Designing a minibinder for a Nonlabens lipocalin-like domain-containing protein

The target is a lipocalin-like domain-containing protein from Nonlabens.

Target sequence: MEVLSGIWKGYYEYGLGYDLPYFGERVKIEYHLDFKNFNLTGTTYEEPSEFSVDSKGSIDGFIEDTLVSFTKKYPIYPTVNENGSIELKPGELIVNHTGYYDRERQSIYGLWTINNPDTVNEEYEMQQSEGIWLVSKE

Starting binder sequence: MDEVFESFFKELDSIEKKVRSGDIDRKEILKEFYKAVKDLMFEFPDGELALEIAELVVDGMRDFLKSGDPSYLLRAIEEVKEIIEEYEERR

In silico complex, binder last:
Amino acid sequence: MEVLSGIWKGYYEYGLGYDLPYFGERVKIEYHLDFKNFNLTGTTYEEPSEFSVDSKGSIDGFIEDTLVSFTKKYPIYPTVNENGSIELKPGELIVNHTGYYDRERQSIYGLWTINNPDTVNEEYEMQQSEGIWLVSKE
Amino acid sequence: MDEVFESFFKELDSIEKKVRSGDIDRKEILKEFYKAVKDLMFEFPDGELALEIAELVVDGMRDFLKSGDPSYLLRAIEEVKEIIEEYEERR
Repeated sequence: MEVLSGIWKGYYEYGLGYDLPYFGERVKIEYHLDFKNFNLTGTTYEEPSEFSVDSKGSIDGFIEDTLVSFTKKYPIYPTVNENGSIELKPGELIVNHTGYYDRERQSIYGLWTINNPDTVNEEYEMQQSEGIWLVSKE
Repeated sequence: MDEVFESFFKELDSIEKKVRSGDIDRKEILKEFYKAVKDLMFEFPDGELALEIAELVVDGMRDFLKSGDPSYLLRAIEEVKEIIEEYEERR
């Protein structure tokens, strides 16, 4: 039986819906996960960078066999200014994660998407904010 | 060849034709490339392969965005096809 609870390290990467300088940039992350009865919970930490979210997040979801599904929530709400810059306000940013668990490599990986109903901007509506993510257990 | 890889190659061929013809809308071609990778990742549950492909595609797209040189997309397509072909030979 594999132990899924613990510290998982990796990155997420900005993808569709982003232009330079964000597109293709990776943010190093550390997820402290607790896995019980298929339920996955945890807290998130990001290595500070010009592309990281300056806030801790929380994880809630599941892993069943090879399927992974969870939401990551930050207590912030991004808005896009007219000049394209991002301003963070109090709120809730919800990032959906779907993917797979690779037992041999002790990693989970997949795609993330922004599902924030309060996000207002014409730039995001046409491009969907999404990217890839991967974390491996140490 | 696995049916999921045949579908993926078909998507890559479509992208390659657009790049070679010079018919390139920067945002549109990136959407098509990302969609192809997403389709593969959801249809083919091999984490090692999916990760390797995703990294190569994103690196090529990033180089394309930074330089404006579409040959980075062609190189990424070629490398991804080679990786899949080697994977199929070992199965």

Every structure and outcome here is a computed prediction, and none comes from a binding measurement.

Round 1. What happens on mutating the binder's Leu30 to Ile and Asp59 to Ile? Leu30 grazes target Leu16, and Asp59 forms a salt bridge with target Arg26.

Prediction: The modelled interaction is essentially unchanged, so the starting design remains the running best. Ile30 rests against target Phe23, while Ile59 gives up the salt bridge. Binder Lys66 pairs with target Glu25, but binder Glu48 nears the like-charged target Glu104. Gains and losses may cancel.

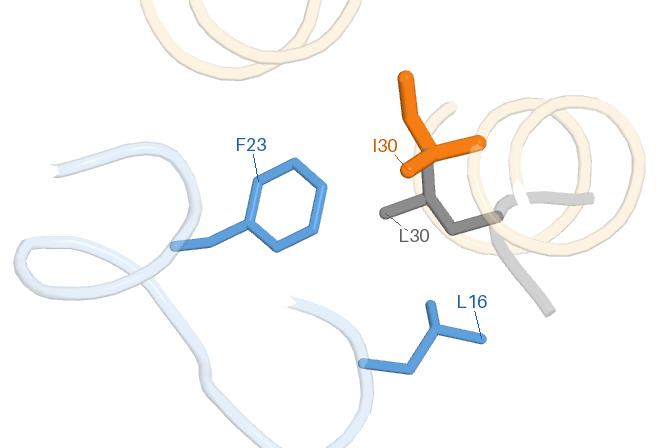
Leu30 to Ile beside target Leu16 and Phe23, with the old side chain gray, the new one orange and target residues blue. Dashes in these pictures mark polar contacts in a single prediction; the discussion ignores those that don't recur across predictions.

Round 2. Binder Phe42 lies against target Thr98 and Leu111, with a backbone hydrogen bond to Tyr100, while binder Ala54 just reaches target Ile132. What follows from Phe42 to Met and Ala54 to Met?

Prediction: The modelled interface improves greatly, and this variant becomes the running best. Met42 keeps the backbone bond and packs against target Tyr100 and Leu111. Both Met54 and binder Met41 now meet target Ile132. Flexible methionines probably fill this hydrophobic patch more closely, though neither mutation can be credited alone.

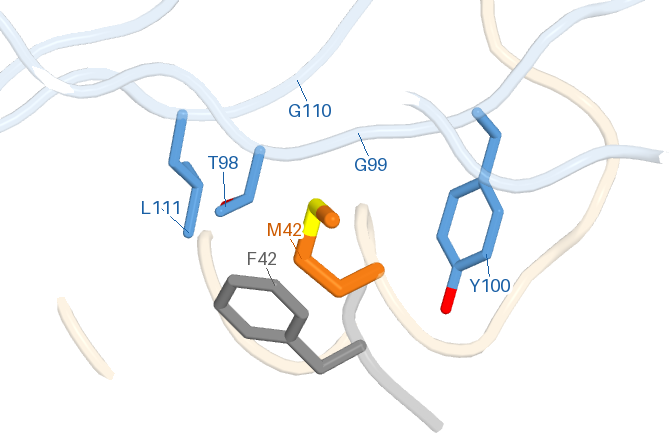
Phe42 to Met, with target Thr98, Tyr100 and Leu111.

Round 3. How does the binder fare with Lys31 to Arg and Tyr34 to Arg? Both sit in helix 2, where Lys31 brushes target Leu16 and Met126, and Tyr34 covers target Gly15, Leu16, Phe23 and Glu130.

Prediction: The pair is predicted to destabilize the complex severely and is dropped. The binder cannot be placed reliably, so its new contacts are unknown. A charged arginine may be a poor substitute for a ring lying on largely nonpolar surface.

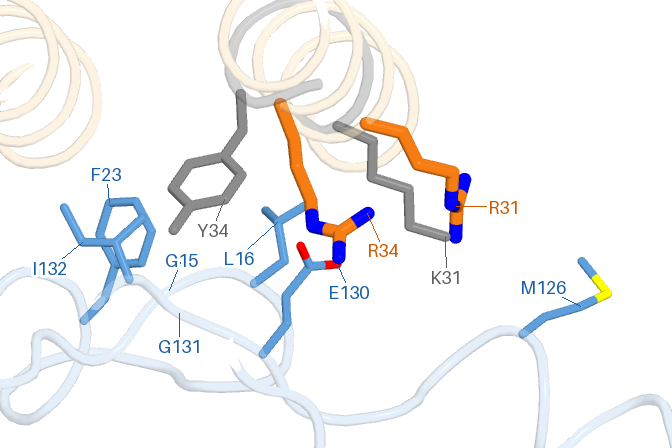
Tyr34 to Arg and Lys31 to Arg, overlaid on the earlier pose, with target Leu16, Phe23, Met126 and Glu130.

Round 4. In binder helix 3, Glu55 lightly touches target Arg26, and Val58 sits against target Phe23 and Gly24. What do Glu55 to Asp and Val58 to Ser do?

Prediction: The modelled interaction gets much weaker, and the running best stands. Asp55 forms a salt bridge with target Arg26, and Ser58 hydrogen-bonds to target Glu13. However, binder Tyr34 loses target Glu130, and binder Arg62 loses its bond to the backbone of target Phe23. The new polar contacts seem not to repay these losses and the missing valine packing.

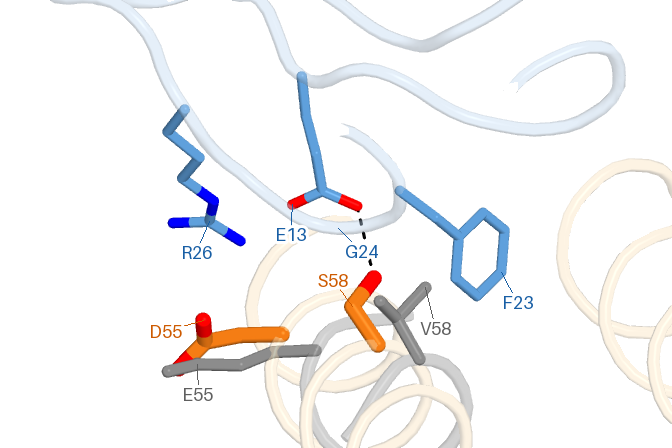
Val58 to Ser and Glu55 to Asp, with target Glu13, Phe23, Gly24 and Arg26.

Round 5. What comes of Gly47 to Val and Arg62 to Lys in the same helix? Gly47 skims target Tyr109. Arg62 lies along target Leu20, Phe23 and Gly24, bonds to the Phe23 backbone and pairs with Glu25.

Prediction: These mutations are predicted to stabilize the complex, and both join the running best. Val47 packs against target Arg105 and Tyr109, while Lys62 retains the Phe23 packing and Glu25 salt bridge. Adding a side chain where glycine had none may outweigh the losses, which include binder Met42's backbone bond to target Tyr100, but the two mutations are not tested separately.

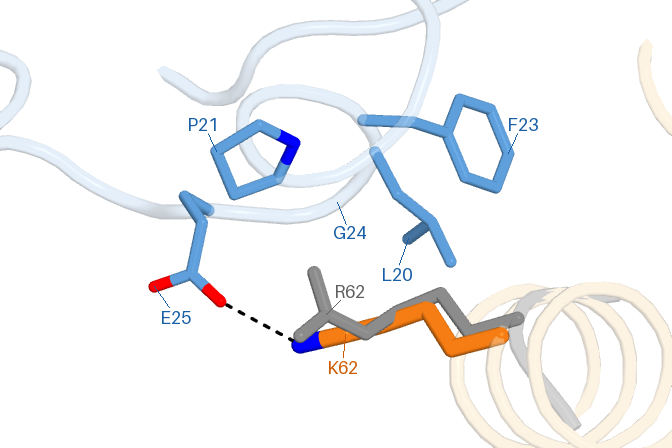
Arg62 to Lys, with target Leu20, Phe23, Gly24 and Glu25.

Round 6. Binder Tyr34 still covers target Gly15, Leu16, Phe23 and Glu130. What does Tyr34 to Arg do by itself?

Prediction: The modelled interface deteriorates sharply, again with no dependable placement, and the mutation is discarded. Arg34 is thus damaging without any change at binder position 31, probably because the tyrosine's packing is gone.

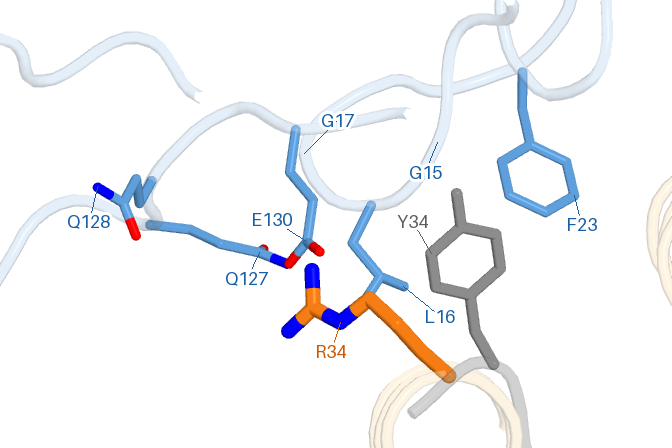
Tyr34 to Arg, overlaid on the earlier pose, with target Gly15, Leu16, Phe23 and Glu130.

Round 7. Leu51, in binder helix 3, makes only glancing contact with target Tyr11, Arg26, Ile132 and Leu134. What is the effect of Leu51 to Ala?

Prediction: The modelled interaction gets weaker, so leucine stays. Ala51 merely brushes target Tyr11 and Arg26. Binder Met41 also loses target Gly110 and Leu111, and binder Val47 loses target Arg105. Even loosely fitted bulk here may help seat nearby residues.

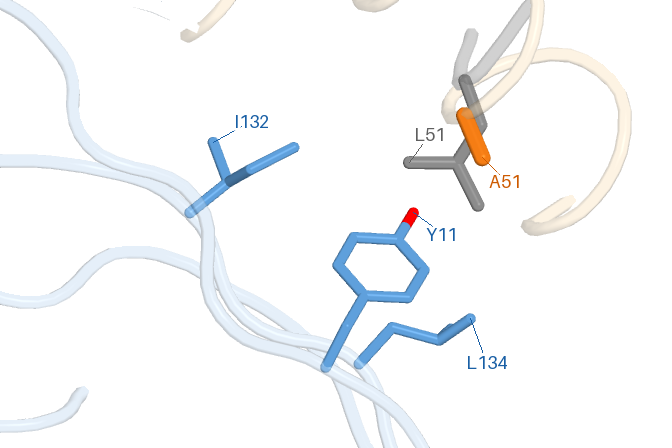
Leu51 to Ala, with target Tyr11, Ile132 and Leu134.

Round 8. Binder Lys31 now rests on target Leu16, and binder Val58 on target Gly24. How do Lys31 to Arg and Val58 to Leu change things?

Prediction: A large destabilization is predicted, and neither is kept. Arg31 still meets Leu16, and Leu58 reaches target Glu13 and Phe23, but binder Lys62 comes off Phe23. The larger leucine may crowd this spot, although a cost from Arg31 cannot be excluded.

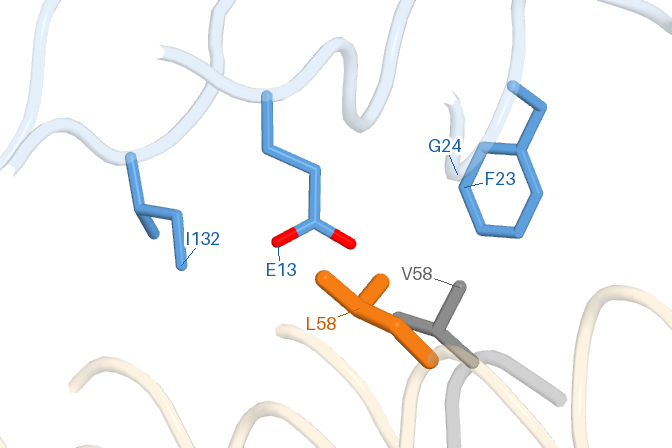
Val58 to Leu, with target Glu13, Phe23, Gly24 and Ile132.

Round 9. What about Lys62 to Thr and Leu65 to Arg, late in binder helix 3? Lys62 contacts target Phe23 and pairs with Glu25, while Leu65 leans on target Leu20.

Prediction: The modelled interaction becomes far weaker, leaving the running best unchanged. No trustworthy arrangement of the complex emerges. Removing a salt bridge and a hydrophobic contact together is a plausible cause.

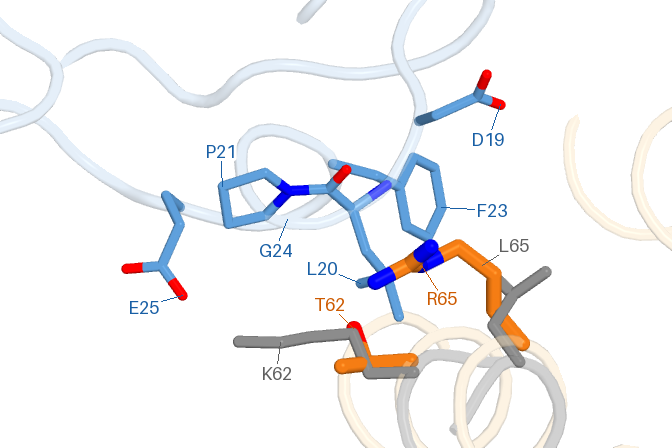
Leu65 to Arg and Lys62 to Thr, overlaid on the earlier pose, with target Leu20, Phe23 and Glu25.

Round 10. How does Tyr34 to Trp play out, where the binder's tyrosine lies across target Gly15, Leu16, Phe23 and Glu130?

Prediction: The modelled interface deteriorates, and tyrosine is retained. Trp34 keeps most of those partners, adds target Gly131 and hydrogen-bonds to Glu130, but leaves Phe23. Binder Met42 also loses target Gly110. The bigger ring may fit the surface less well despite its new bond.

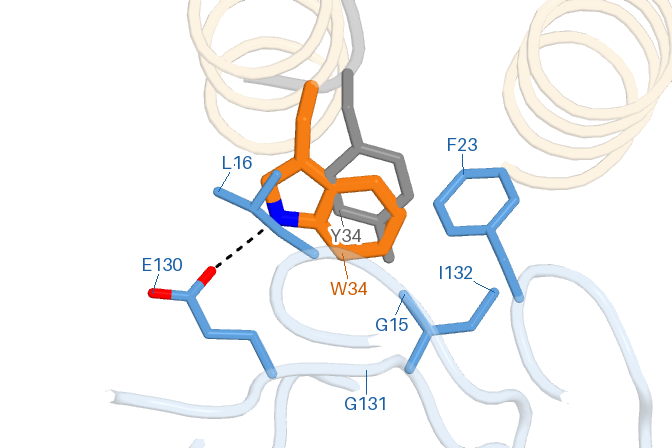
Tyr34 to Trp, with target Leu16, Phe23, Glu130 and Gly131.

Round 11. Starting from those same tyrosine contacts, what does the binder mutation Tyr34 to Phe do?

Prediction: It is predicted to destabilize the complex greatly and is set aside. Phe34 holds target Gly15 and Leu16 but loses Phe23 and Glu130, while binder Met41 trades target Leu111 for Tyr109. Only a hydroxyl has been removed, so that group may help position the ring, though the contacts do not fully explain so large an effect.

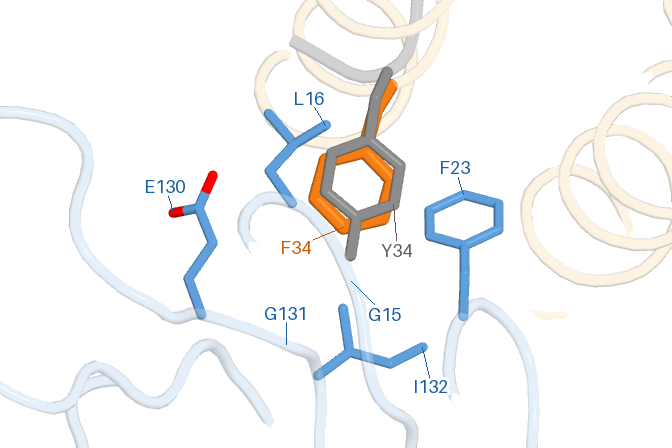
Tyr34 to Phe, with target Gly15, Leu16, Phe23 and Glu130.

Round 12. Binder Leu51 still grazes target Tyr11, Arg26, Ile132 and Leu134. What results from Leu51 to Tyr?

Prediction: The modelled interaction gets stronger, giving a new running best. Tyr51 nestles among target Tyr11, Tyr109, Ile132, Trp133 and Leu134. It hydrogen-bonds to the backbones of target Gly110 and Trp133, and its own backbone bonds to Arg26. Binder Glu55 also gains a salt bridge with that arginine. The ring appears to fill space that leucine left open, with the hydroxyl anchoring it, although binder Met41 and Val47 give up some packing.

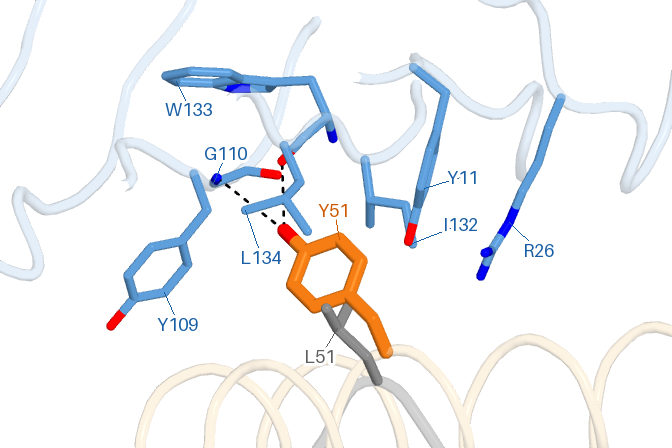
Leu51 to Tyr, with target Tyr11, Tyr109, Gly110, Trp133 and Leu134.

Round 13. What happens with Tyr34 to Phe and Tyr51 to Asn together? Binder Tyr34 now touches target Gly15, Leu16 and Phe23, and binder Tyr51 occupies the site just described.

Prediction: The modelled interface deteriorates badly, and both tyrosines stay. The binder shifts, with Phe34 leaving target Phe23 for Gly131 and Ile132, and Asn51 offering only a hydrogen bond to target Tyr11. Binder Met41 and Met42 lose hydrophobic partners. Phe34 is already costly alone in round 11, and the small asparagine probably adds to the damage.

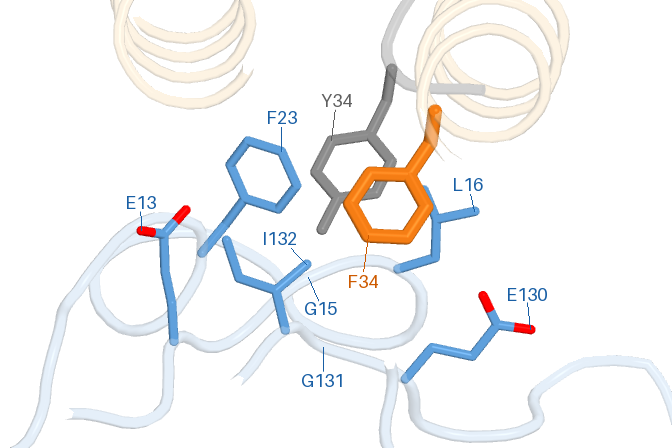
Tyr34 to Phe, with target Leu16, Phe23, Gly131 and Ile132.

Round 14. Binder Val57 has no consistent target contact, and binder Lys66 lies against target Leu20. What do Val57 to Gly and Lys66 to Glu bring?

Prediction: The modelled interaction gets much weaker, and the pair is rejected. Contacts do not explain this, since Glu66 still meets Leu20 and Gly57 gains no partner. Glycine may loosen helix 3, or the reversed charge may be unfavorable near acidic target residues.

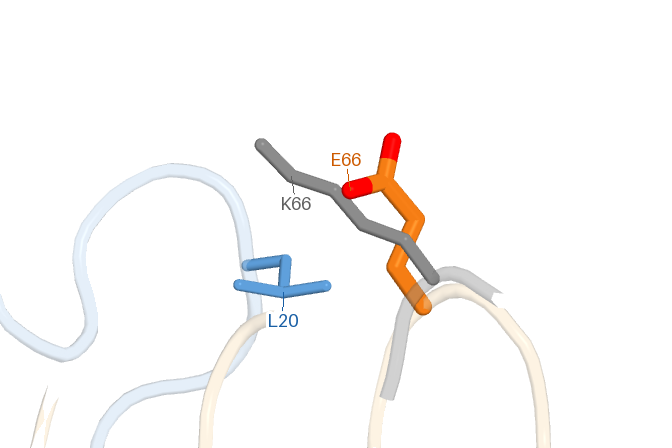
Lys66 to Glu, with target Leu20.

Round 15. How do Glu55 to Asp and Val58 to Ser behave in the present running best? Binder Glu55 now pairs with target Arg26, and binder Val58 sits on target Phe23 and Gly24.

Prediction: Once more they are predicted to destabilize the complex strongly, and neither carries forward. Asp55 touches Arg26 without a salt bridge and lies near the like-charged target Glu13, to which Ser58 hydrogen-bonds. The pair does poorly with or without that bridge, which suggests lost valine packing as a shared cause.

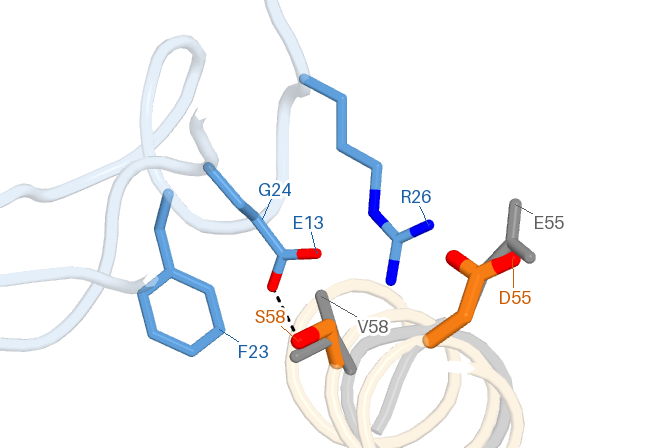
Val58 to Ser and Glu55 to Asp, with target Glu13, Phe23, Gly24 and Arg26.

Round 16. Asp46, in a binder loop, forms a salt bridge with target Arg105, while binder Tyr51 packs and hydrogen-bonds around target Tyr109, Gly110 and Trp133. What follows from Asp46 to Glu and Tyr51 to Met?

Prediction: The modelled interface deteriorates, so the running best holds. Glu46 finds no lasting partner, and Met51 packs against only target Tyr109 and Leu134. Methionine cannot replace tyrosine's hydrogen bonds, and their loss, the missing salt bridge or both may be responsible.

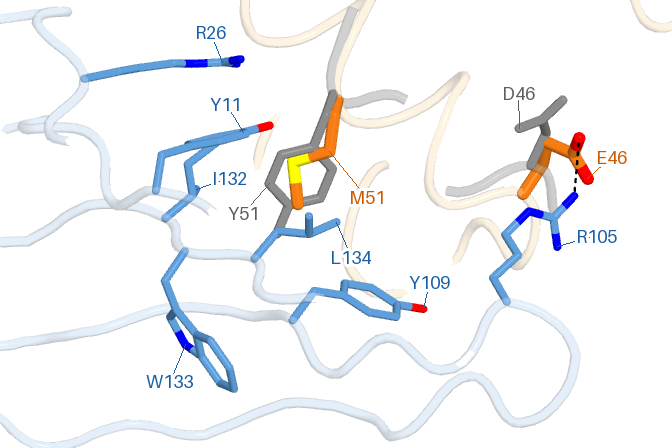
Tyr51 to Met and Asp46 to Glu, with target Arg105, Tyr109, Trp133 and Leu134.

The best design overall comes from round 12, and its modelled interaction is far stronger than the starting design's. It carries Phe42 to Met, Gly47 to Val, Leu51 to Tyr, Ala54 to Met and Arg62 to Lys.

Final binder sequence: MDEVFESFFKELDSIEKKVRSGDIDRKEILKEFYKAVKDLMMEFPDVELAYEIMELVVDGMKDFLKSGDPSYLLRAIEEVKEIIEEYEERR

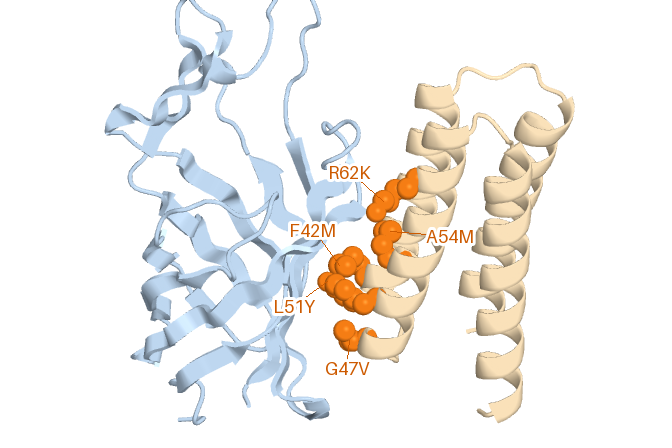
The final complex, with the target pale blue, the binder pale orange and the mutated side chains as orange spheres.

For this target, the predictions favor two binder helices, each presenting a tyrosine. Tyr34 covers target Gly15, Leu16 and Phe23, and is preferred over Arg, Phe and Trp. Tyr51 combines aromatic packing with bonds to the backbone of target Gly110 and Trp133. Around them, the favored side chains are nonpolar: methionines at binder positions 41, 42 and 54 over target Leu111 and Ile132, Val47 on target Tyr109, a compact Val58 at target Phe23 and Gly24, and Leu65 beside target Leu20.

The favored design also matches charges, pairing binder Lys38, Asp46, Glu55 and Lys62 with target Glu130, Arg105, Arg26 and Glu25, respectively. The predictions argue against replacing either tyrosine, shrinking position 51 or trading snug packing for an extra polar contact. On the less certain evidence of paired mutations, they also disfavor Asp55, Gly57, Ser58, Leu58, Thr62, Arg65 and Glu66 in the binder.